# Minibinder variants against a Geobacteraceae DUF4359 domain-containing protein

Target sequence: MKRYRTPLILLAALALLAVTNPSFDRHKEKIAKQAREESGIISAAVGALRNELGFLRYRNYLICSVTVAKVGQPHLVSIGALGMVMVVSAD

Starting binder: SEEELAEELLGYAEQIRELKKAMKKELGMSEEEFGDLSEKLYEQVLEENPEWDPNDPEDFAKAVKILLKKLRKFYKKELKKAQ

All structures and binding outcomes here were predicted by computation, and none was measured.

## Helices 1 and 2 along the target helix

Y12L/S38V left predicted binding about the same. Binder L12 still lay against target L49, and V38 against target L53, so both sites appeared to tolerate these aliphatic side chains. The starting design remained the current lead.

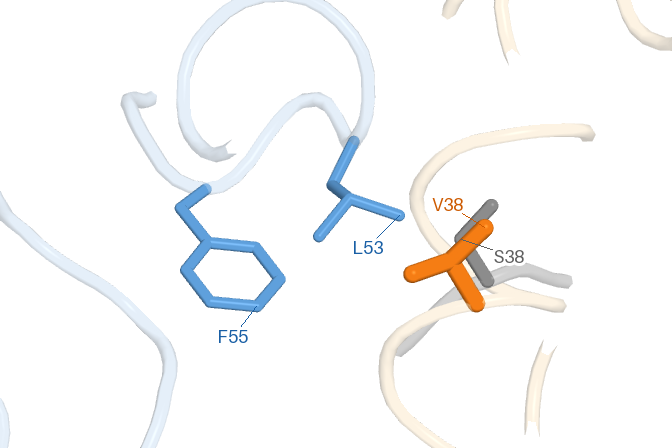
S38V beside target L53 and F55, with the old side chain gray, the new one orange and target residues blue. In every panel, a dashed line is a polar contact in that particular model; the description keeps to bonds found in a majority of the models.

A6S/R17L also made little difference to predicted binding and was not kept. Serine touched target I41 as alanine had, and leucine took over arginine's contact with target E52, suggesting that binder position 17 did not need a positive charge.

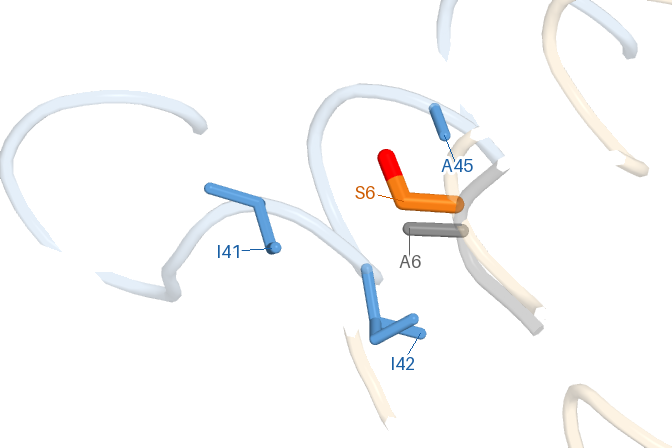
A6S with target I41, I42 and A45.

With A13K/Y42F, predicted binding was essentially unchanged, as was the current lead. The longer lysine reached beyond target L49 to A48 and E52, without evident benefit. Binder F42 still met target F55 and V71, so the tyrosine hydroxyl seemed dispensable.

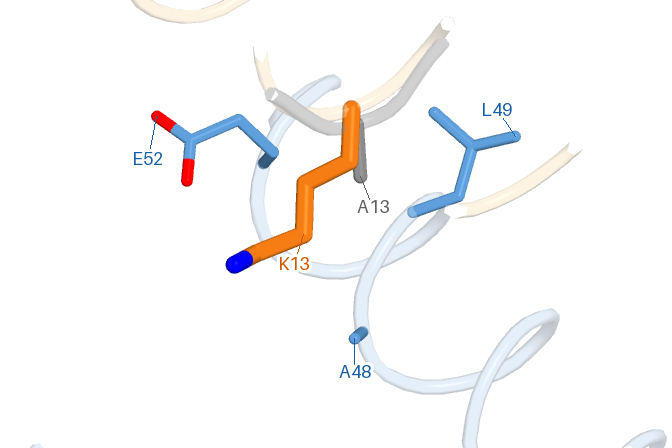
A13K with target A48, L49 and E52.

I16A/E39I gave stronger predicted binding and became the current lead. Binder position 39, on helix 2, traded a salt bridge with target K70 for packing against F55, K70 and V71, a largely nonpolar patch that plausibly suited isoleucine. On helix 1, the smaller A16 still touched target E52 and L53. Neither substitution was tried alone.

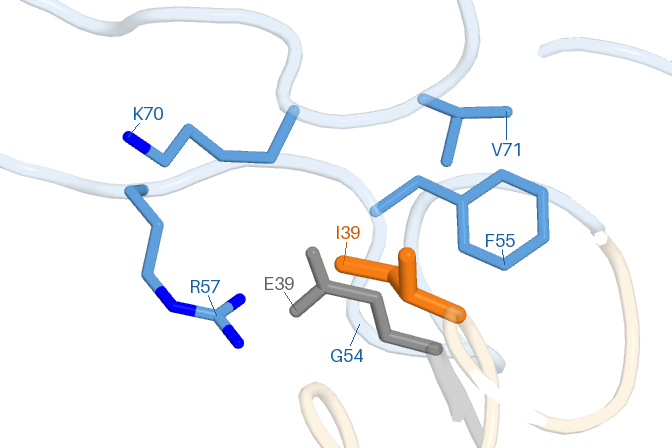
E39I with target G54, F55, R57, K70 and V71.

Predicted binding was weaker for A16Q/R17H, which was dropped. Although binder H17 formed a hydrogen bond with target E52, binder K20 lost its bond to that residue's backbone, and binder F34 came away from target L53. A longer, polar side chain at 16 may have disturbed this region.

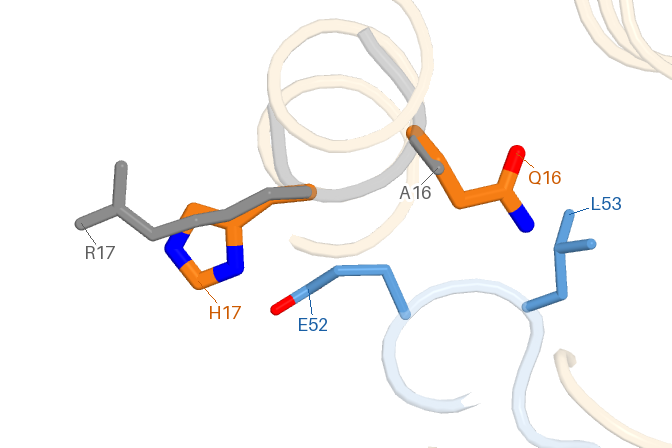
A16Q/R17H with target E52 and L53.

E2A/A6L/D36S/Y42W produced no real change in predicted binding and was set aside. Binder A2 largely withdrew from target I41 and I42, while L6 covered both. Serine at 36 gave up the salt bridge with target R57, and W42 kept the contacts with target F55 and V71. Gains and losses may have cancelled.

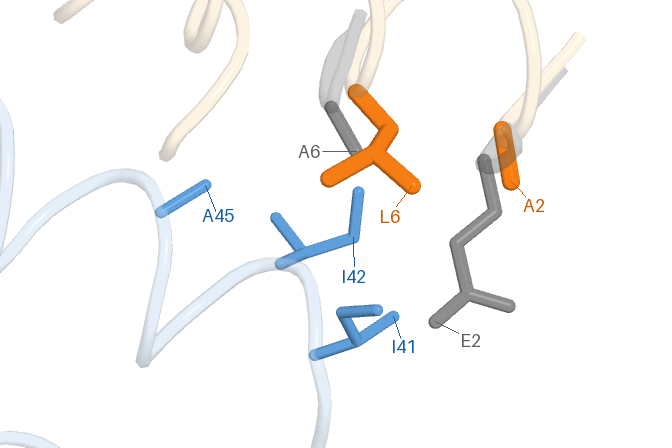
A6L and E2A with target I41, I42 and A45.

L9F/Y12W strengthened predicted binding and took over as the current lead. Leucine at binder position 9 had touched target A45 and L49; phenylalanine also reached I42 and V46. W12 stayed on target L49. Larger rings probably covered this hydrophobic helix face better, though the credit could not be divided.

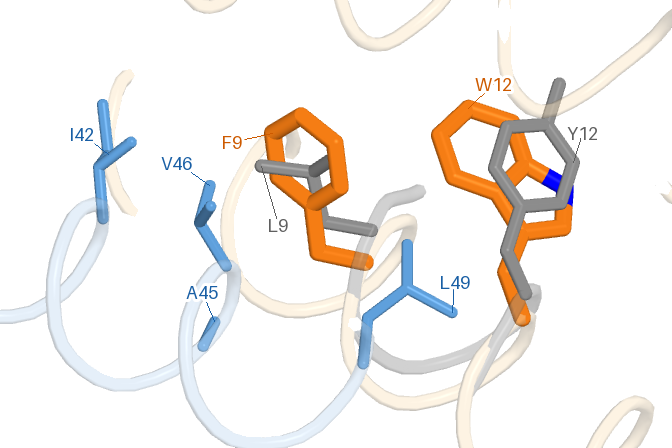
L9F/Y12W with target I42, A45, V46 and L49.

## The target's 70–72 loop and the helix 1 edge

Stronger predicted binding followed from L5E/R17L/E43Y/V64A, making it the current lead. Binder E43 had only grazed the target loop, whereas tyrosine formed a hydrogen bond to the G72 backbone. E5 and L17 kept their predecessors' contacts with target I42 and E52, respectively, and A64 mostly left target L49. Binder E32 also gained a salt bridge with target R59. Either new polar interaction could have helped, but neither was isolated.

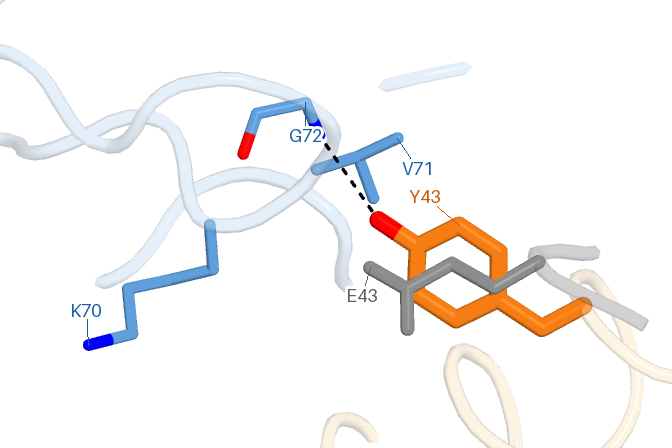
E43Y with target K70, V71 and G72.

E2A/A6Q/L17F/L67Q made predicted binding far weaker and was discarded. Binder A2 loosened its contact with target I41 and I42, but an earlier variant had tolerated that. Q6 and F17 kept the same partners. Glutamine at 67, on helix 3, set a polar amide against target L53 and F55, a plausible cost, and binder I39 and Y42 both lost target V71.

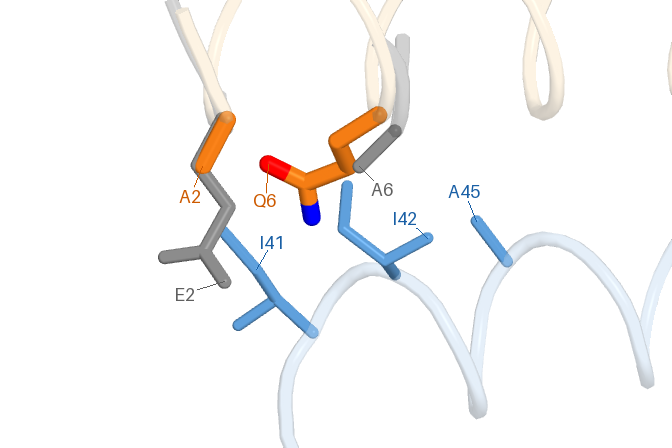
A6Q and E2A with target I41, I42 and A45.

For Y42M/Y43H, predicted binding was weaker, so the current lead stood. Methionine still touched target F55 and V71, but lacked the broad ring of the residues tolerated there. The shorter histidine bonded to the backbone of target K70 instead of G72, and binder F9 lost target L49.

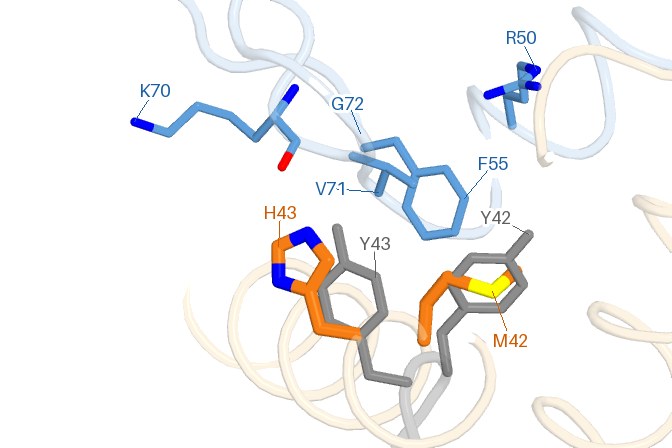
Y42M/Y43H with target R50, F55, K70, V71 and G72.

## The core around target L53 and F55

S38M/F60Y was rejected, with far weaker predicted binding. No reliable bound arrangement emerged, so the new contacts were unknown. In the current lead, binder S38 hydrogen-bonded to the target L53 backbone, and F60, on helix 3, nestled against target V46, L49, R50 and F55. Extra bulk at 38 or a hydroxyl at 60 may have fitted poorly.

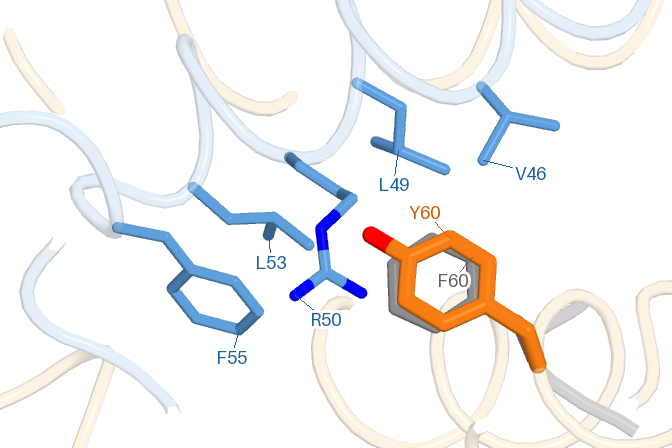
F60Y, laid onto the earlier design's pose, with target V46, L49, R50, L53 and F55.

Predicted binding was also far weaker with E2M/F34M/Y42H/Y43W, which was not adopted. Its placement on the target was too uncertain to reveal a cause. It had replaced binder E2 beside target I41 and I42, F34 against target L53 and G54, and both tyrosines facing the target loop.

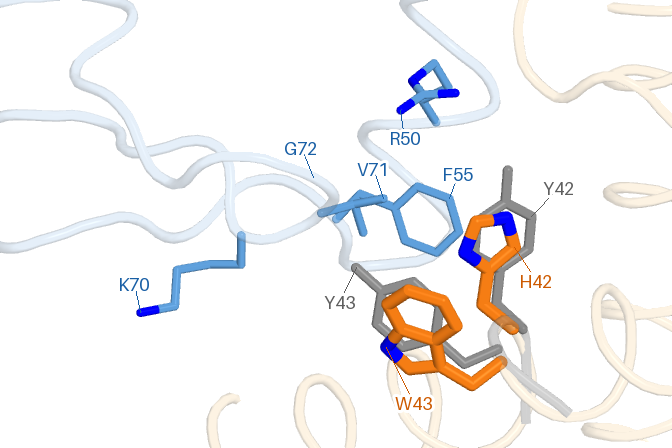
Y43W and Y42H, laid onto the earlier design's pose, with target R50, F55, K70, V71 and G72.

A16H/L17K/E32K/L67H weakened predicted binding sharply and went no further. The charge reversal at binder position 32 removed salt bridges with target R57 and R59. Binder H16 lost target E52 and H67 lost target F55, leaving both polar rings against L53. K17 stayed beside target E52. Both charge and packing probably suffered.

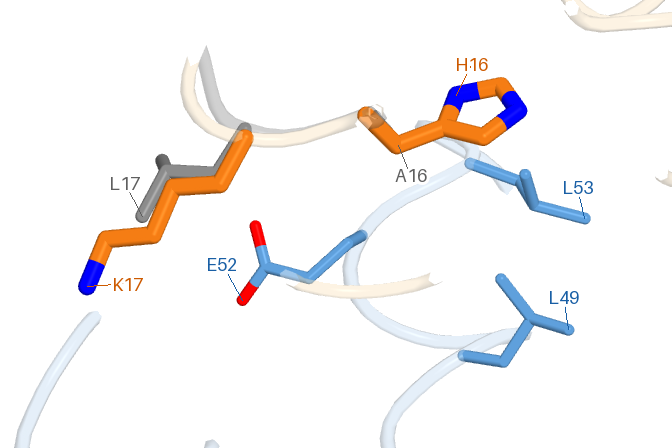
A16H and L17K with target L49, E52 and L53.

With W12F/F60M, predicted binding was much weaker, and the variant was dropped. The binder moved to a hydrophobic stretch near the target's N terminus, where binder M60 met target A13, L16 and L17, and F12 merely brushed target A12. Both original residues had rested on target L49, so shrinking them together may have undermined that site.

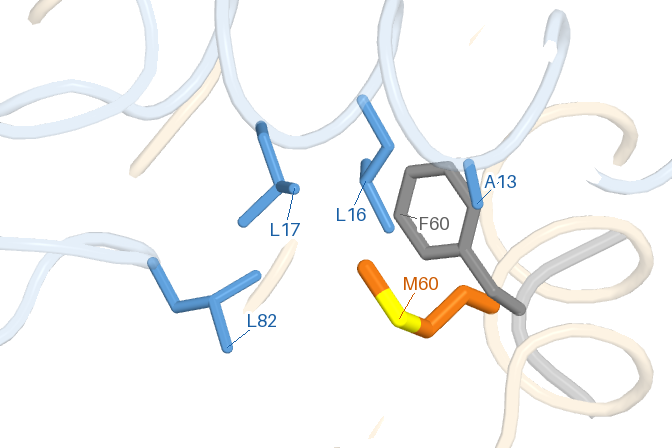
F60M, with the old binder laid onto the new pose, beside target A13, L16, L17 and L82.

F34M/S38F likewise gave far weaker predicted binding and left the current lead in place. The complex could not be modelled with confidence. Binder F34 and S38 had both contacted target L53. Since valine had been tolerated at 38, crowding seemed a likelier problem than the lost hydroxyl, though F34M could also have been responsible.

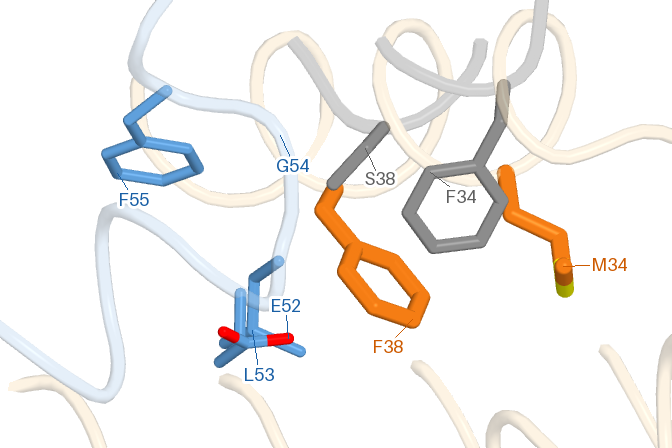
S38F and F34M with target E52, L53, G54 and F55.

L17K/F34W/I39N/Y43W had much weaker predicted binding and was not carried forward. Binder N39 only skimmed the target F55, K70 and V71 patch that isoleucine had covered, and W43 lost the bond to target G72. W34 kept target L53 and bonded to the E52 backbone, while K17 still touched E52. The loosened hold on the loop probably outweighed that new bond.

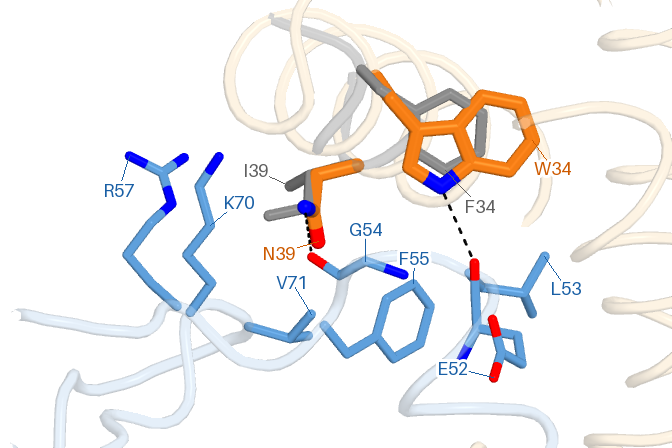
I39N and F34W with target E52, L53, G54, F55, R57, K70 and V71.

## The complete interface

The best design combined L5E/L9F/Y12W/I16A/R17L/E39I/E43Y/V64A. Its predicted binding was far stronger than that of the start, and its interface was modelled with confidence.

Final binder: SEEEEAEEFLGWAEQALELKKAMKKELGMSEEEFGDLSIKLYYQVLEENPEWDPNDPEDFAKAAKILLKKLRKFYKKELKKAQ

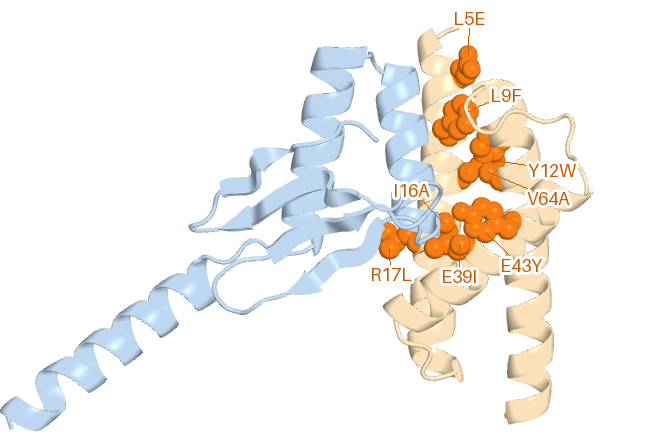
The final complex, with the target pale blue, the binder pale orange and side chains that differ from the start as orange spheres.

Because substitutions always came in groups, preferences at single positions remained inferences. The predictions favored hydrophobic cover for target A45, V46, L49, L53 and F55: aromatic rings at binder positions 9, 12, 34 and 60, leucine at 67, and small side chains at 16 and 38. Toward target F55 and the 70–72 loop, they favored isoleucine at 39, a large hydrophobic ring at 42, and tyrosine at 43 to reach the G72 backbone. At the rim, binder E32 complemented target R57 and R59, and binder K20 paired with target E52.

Changes that accompanied weaker predicted binding, and so looked best avoided, included polar side chains at binder positions 16, 39 or 67, bulk at 38, a positive charge at 32, and replacement of F34, Y43 or F60.